Mutating a minibinder against a bacterial DUF4440 domain-containing protein

Target sequence: MEVSKSSSKGQENEVRELYQKVIDGWNKRSADAMAEPFAEDGELIGFDGSQVIGKEEIISHLQPIFADHPTAPFVTKVKNVHLLSPEVAVLRAIAGMVPPGKSDIDPKVNTHHTLIAVKRDGKWQAVLFQNTPAQFHGRPELVQQMTEELRELL

Starting binder: SLSAALREALGDPEARAAWDRFRRHPRVRELLERFFSAIEVRSEEDLEALEGFLRNLGAGDYEKALKVIYANPNLRKVMERFEDEFFITFMTP

Computed backbone of the complex, before any changes:
Amino acid sequence: MEVSKSSSKGQENEVRELYQKVIDGWNKRSADAMAEPFAEDGELIGFDGSQVIGKEEIISHLQPIFADHPTAPFVTKVKNVHLLSPEVAVLRAIAGMVPPGKSDIDPKVNTHHTLIAVKRDGKWQAVLFQNTPAQFHGRPELVQQMTEELRELL
Amino acid sequence: SLSAALREALGDPEARAAWDRFRRHPRVRELLERFFSAIEVRSEEDLEALEGFLRNLGAGDYEKALKVIYANPNLRKVMERFEDEFFITFMTP
């Protein structure tokens, strides 16, 4: 079975849209909206290494965060979407934040986002969202490169 | 514990309520414990700044919370060490 380029582009765009729903949910501080793109067995791994397994568990994790303290919106750029199969995709993005009261990206909170999506019953769902710190140990030039790229989105 | 003693010293009910809410999340609780353990309260002005910090965080005004605590010479030194962790813990998933 062959997948045409137009069919591949359509699937890649659906995965980009799935990722954007996760980001939009975080940015509007809605636990239900952020979790909605996840499969029932989906998993979130946070900046601090916290692991949350299950869509309902993700909602329960996010609800007190959004209820109890301020959060910052993501500034994001999708780098690529790879279709590993007709039903499995990997999306990679970079992300950063402008702290409240500041005018620039804070490189200390720059991250790589990984989204693993599967197509189940004709529907793309997130099975993993990982917010990985982009520390670039010993490589300040890589920090600067990522920060400049994110700045272009401001 | 030291954090419990400091909570008892907070006179502002909004600051105490914010303290109680933030501790419901284990990661925020752990951060607050370390932050307050690094503070040596030396004056009423120090307590007032901590109250203002917590009250403004609880009201969702992160920028004002930082302004209040950075205006206090004793507490700003500690906040400079912890600001990144506060931002990460509160602001990012």

All structures and outcomes here are computed predictions, and none has been measured in an experiment.

Step 1. What does M91Y, in the binder's last helix, do? Prediction: The design ranks about the same, so the starting binder remains the baseline. With either methionine or tyrosine here, the binder cannot be placed reliably on the target, leaving no contacts to interpret.

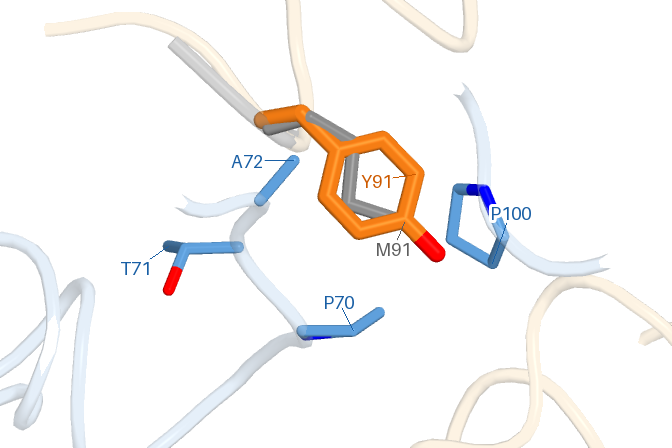
M91Y, with the old side chain in gray, the new one in orange, and target Pro70, Thr71, Ala72 and Pro100 in blue. Only one of the repeated predictions is pictured each time, with dashes for its possible hydrogen bonds; some don't hold up in repeat predictions, and the text doesn't count them.

Step 2. How does E63W/I88F fare, with aromatic rings added to the fifth and sixth helices? Prediction: It ranks worse and is dropped. The binder's placement is still uncertain, so contacts cannot explain the decline.

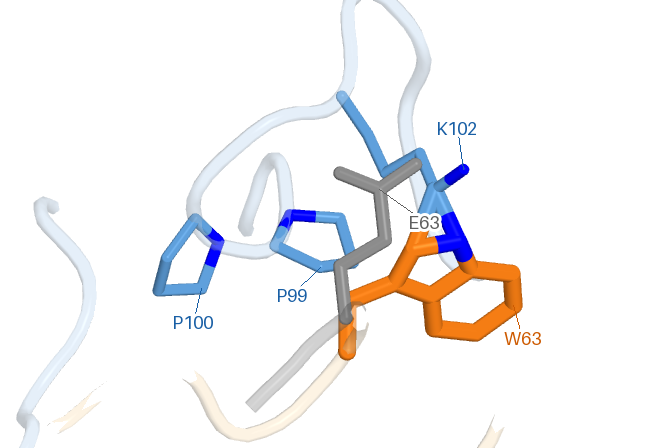
E63W near target Pro99, Pro100 and Lys102, with the old binder superposed on the new pose.

Step 3. What about F22R, which trades a ring for a positive charge in the second helix? Prediction: This ranks worse, and the baseline stands. Neither version docks convincingly, so the cause remains open.

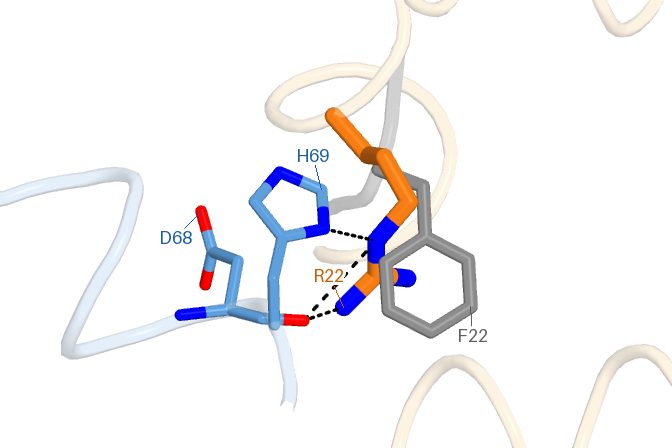
F22R near target Asp68 and His69.

Step 4. What happens with P93F, at the binder's C-terminus? Prediction: It ranks far better and becomes the baseline. The proline version had no dependable pose, but binder Phe93 nestles among target Trp26, Met34, Leu44, Phe74, Phe129 and Asn131, while its backbone hydrogen-bonds to target His61. A large ring in this mostly hydrophobic pocket probably anchors the whole binder.

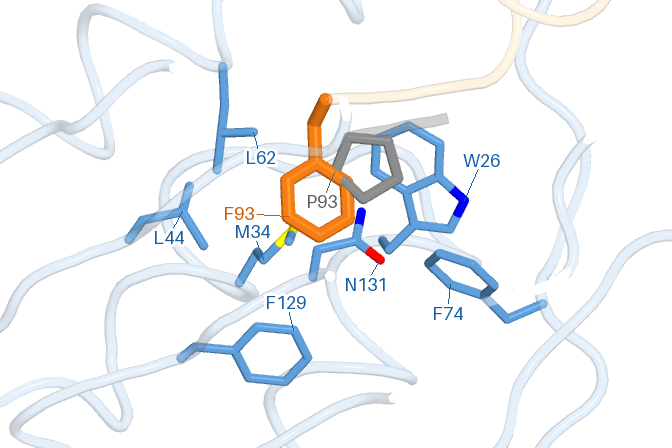
P93F with target Trp26, Met34, Leu44, Phe74 and Phe129.

Step 5. Does M91L, one hydrophobic side chain for another, matter? Prediction: The design ranks far worse, and methionine stays. Binder Met91 lies against target Pro70, Thr71, Ala72, Met97 and Pro100. Leucine adds a backbone hydrogen bond to Ala72 but loses Met97, perhaps because its branched chain has less reach. Binder Thr92 also shifts from target Val109 to Met97 and Asn131, and binder Arg24 loses its salt bridge to target Asp68.

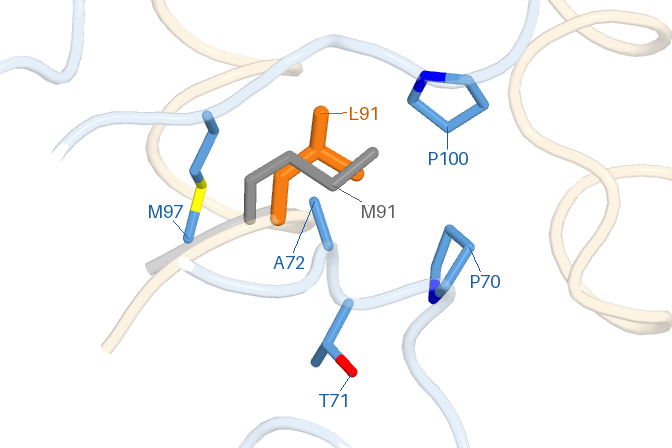
M91L with target Pro70, Thr71, Ala72, Met97 and Pro100.

Step 6. What follows from R21W, in the second helix? Prediction: It ranks far worse and is discarded. Binder Arg21 forms a salt bridge with target Asp68, whereas the tryptophan version has no reliable placement. The charge pair likely helps hold the binder in position.

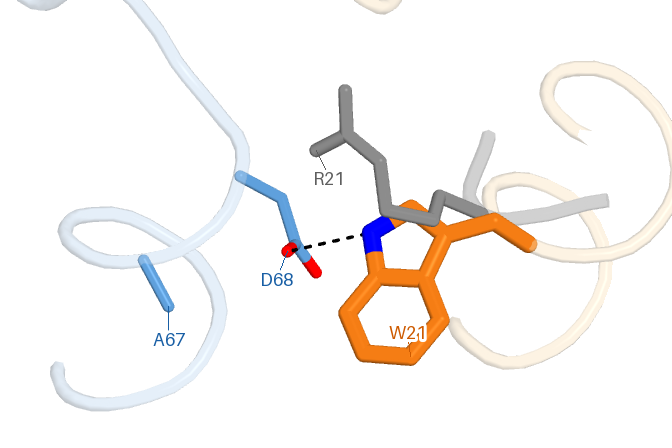
R21W beside target Ala67 and Asp68.

Step 7. What if R21D/E63R reverses two charges? Prediction: The pair ranks far worse, and neither is kept. In the baseline, binder Arg21 pairs with target Asp68, and binder Glu63 touches target Pro100 and Gly101. After mutation the docking becomes uncertain. Repulsion between the new aspartate and Asp68 is plausible, but the two effects cannot be separated.

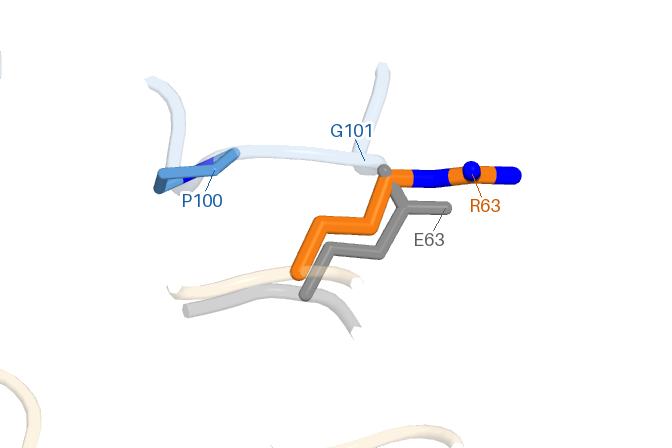
E63R beside target Pro100 and Gly101.

Step 8. How does the binder respond to a small, polar terminal residue, F93S? Prediction: It ranks far worse, so Phe93 stays. Of the target's pocket residues, serine retains only Trp26, presumably leaving hydrophobic space unfilled. Other losses include binder Met91's contact with target Met97.

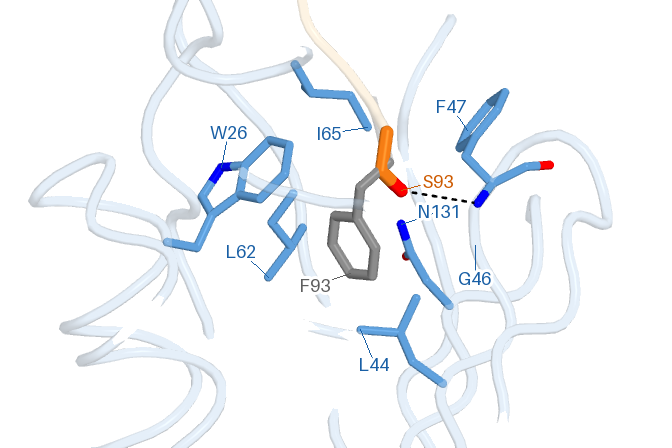
F93S with target Trp26, Leu44, Phe47 and Asn131.

Step 9. What comes of G60L/F90L, placing leucines in a loop and the last helix? Prediction: The design ranks better, and both join the baseline. Binder Gly60 only grazed target Pro70, while Leu60 rests against Asp68, His69 and Pro70. Binder Leu90 keeps phenylalanine's contacts with target His69 and Pro70. Nearby, binder Ile88 gains target Val109, and binder Phe87 loses target Lys108. Fuller coverage of the target loop may explain the gain, though neither mutation is tested alone.

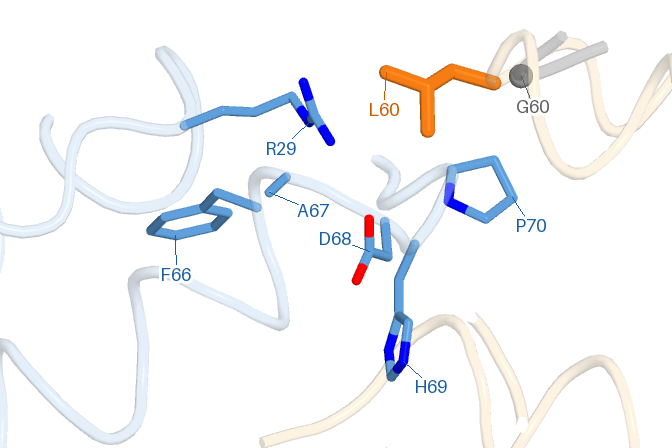
G60L with target Arg29 and the stretch from Phe66 to Pro70.

Step 10. Where does H25Y/M91L land? Prediction: It ranks far worse and is set aside. Like the histidine before it, binder Tyr25 hydrogen-bonds to target Asp68. It also touches His69 and trades packing on Pro64 for a hydrogen bond to its backbone. Binder Leu91 again misses target Met97, binder Ile88 leaves target Lys108 and Val109, and binder Asp84 approaches the like charge of target Asp106. Either mutation could contribute.

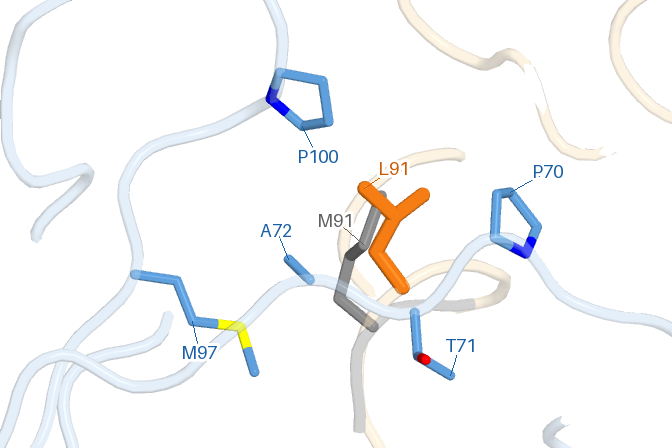
M91L, made alongside H25Y, with target Pro70, Thr71, Ala72, Met97 and Pro100.

Step 11. And M91L alone on this baseline? Prediction: It ranks worse and is not kept. Leucine gains the backbone hydrogen bond to target Ala72 but gives up Thr71 and Met97, and binder Ile88 again loses its packing. Methionine's long, flexible chain seems the closer fit. The steeper fall in step 10 suggests that H25Y added its own cost there.

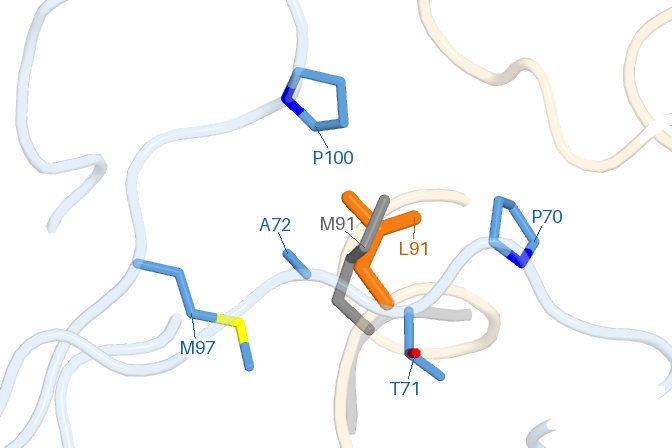
M91L alone, with target Pro70, Thr71, Ala72, Met97 and Pro100.

Step 12. What does L90K do in the last helix? Prediction: The result ranks far worse, so leucine remains. Binder Leu90 sits against target His69 and Pro70, but with lysine no trustworthy pose emerges. These rings have accommodated both phenylalanine and leucine, which suggests that they prefer a nonpolar partner at this position.

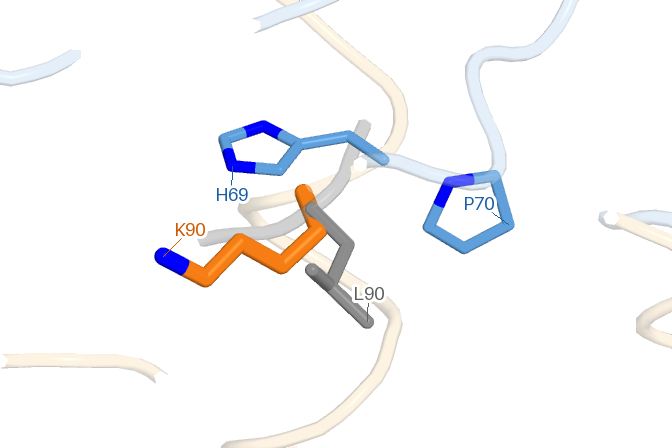
L90K beside target His69 and Pro70.

Step 13. How about V28D, putting a charge in the third helix? Prediction: It ranks better and is carried forward. Binder Val28 simply touched target His69. Aspartate keeps that contact and adds a hydrogen bond, as a carboxylate can with a histidine. This apparently outweighs binder Glu63's lost contact with target Pro100.

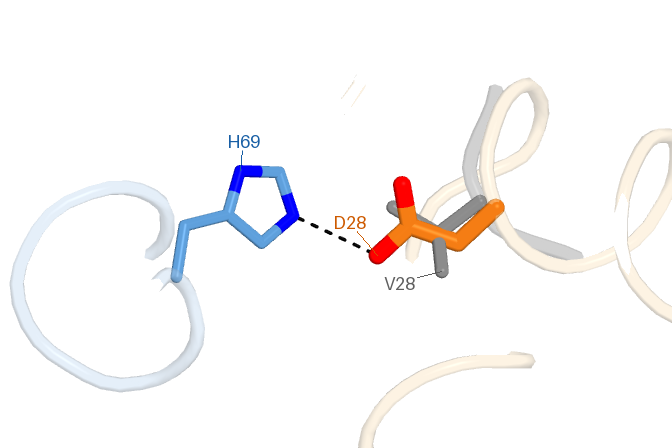
V28D beside target His69.

Step 14. What is the effect of F93M, exchanging a ring for a flexible hydrophobic chain? Prediction: It ranks worse, and the baseline holds. Methionine touches the same pocket residues and keeps the backbone hydrogen bond that binder Phe93 now makes with target Phe47, so the local contacts do not explain the drop. A rigid ring may fill the pocket more snugly. Elsewhere, binder Ile88 loses target Lys108 and Val109, and binder Met91 loses target Met97.

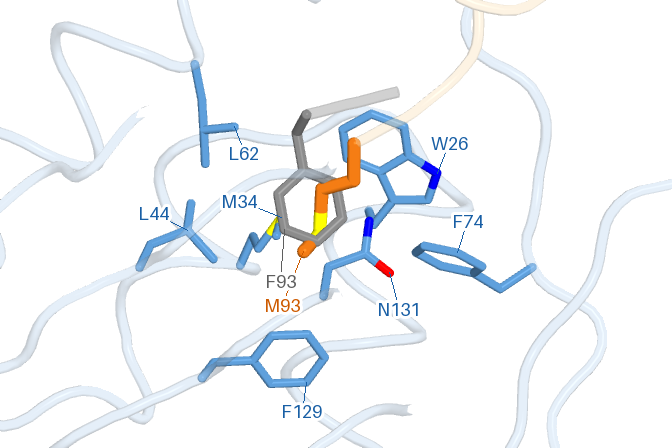
F93M with target Trp26, Met34, Leu44, Phe74 and Phe129.

Step 15. Where does R21K leave the design? Prediction: Its rank is essentially unchanged, and arginine is retained. Lysine touches target Asp68 without the salt bridge. A positive charge near that carboxylate may therefore be enough.

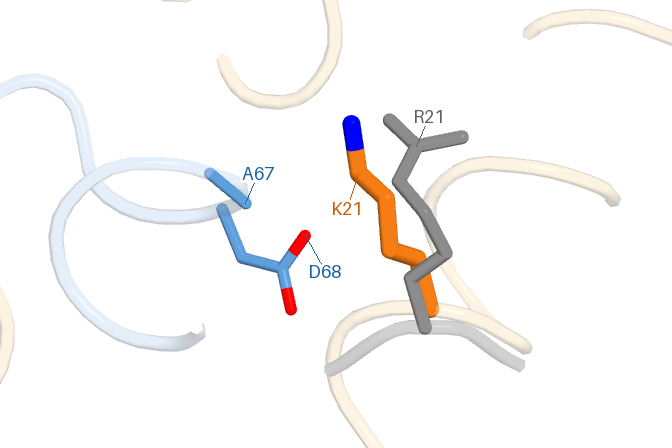
R21K beside target Ala67 and Asp68.

Step 16. How does R21W fare on the present baseline? Prediction: It ranks far worse and is rejected. Tryptophan now touches and hydrogen-bonds to target Asp68 but cannot form the salt bridge. Binder Met91 also loses target Thr71 and Met97. Taken with the lysine and aspartate variants, this suggests that position 21 needs positive charge more than mere contact.

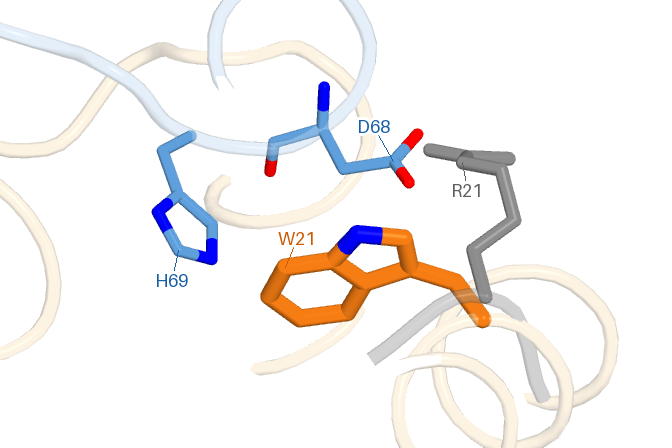
R21W beside target Asp68 and His69.

The best design carries V28D/G60L/F90L/P93F and ranks far better than the start, with a confidently predicted interface.

Final binder: SLSAALREALGDPEARAAWDRFRRHPRDRELLERFFSAIEVRSEEDLEALEGFLRNLGALDYEKALKVIYANPNLRKVMERFEDEFFITLMTF

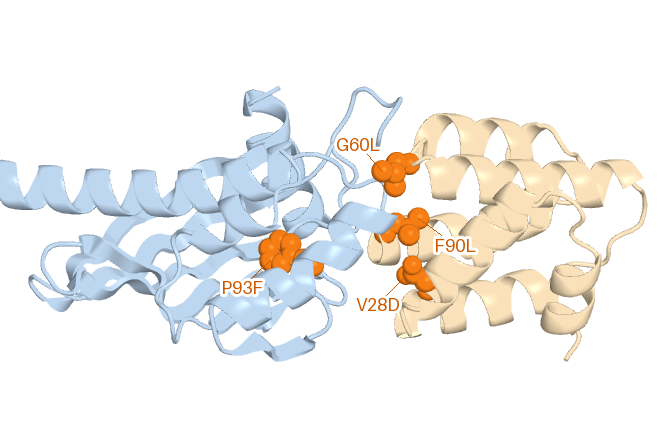
The final complex, with the target pale blue, the binder pale orange, and side chains that differ from the start as orange spheres.

What does this target want from a binder? Above all, the predictions favor phenylalanine at binder position 93, in the pocket lined by target Trp26, Met34, Leu44, Phe74 and Phe129, together with methionine at 91 reaching target Met97. Around target Asp68, His69 and Pro70, they favor a binder with arginine or lysine at 21, a hydrogen-bonding aspartate at 28, and the pair of leucines at 60 and 90, while keeping histidine at 25.

The modelled interface also includes binder Phe87 and Ile88 against target Val109, and salt bridges from binder Arg27 and Asp84 to target Asp48 and Lys108 respectively, though no step isolates these. The predictions disfavor serine or methionine at binder position 93, leucine at 91, lysine at 90, and loss of the positive charge at 21.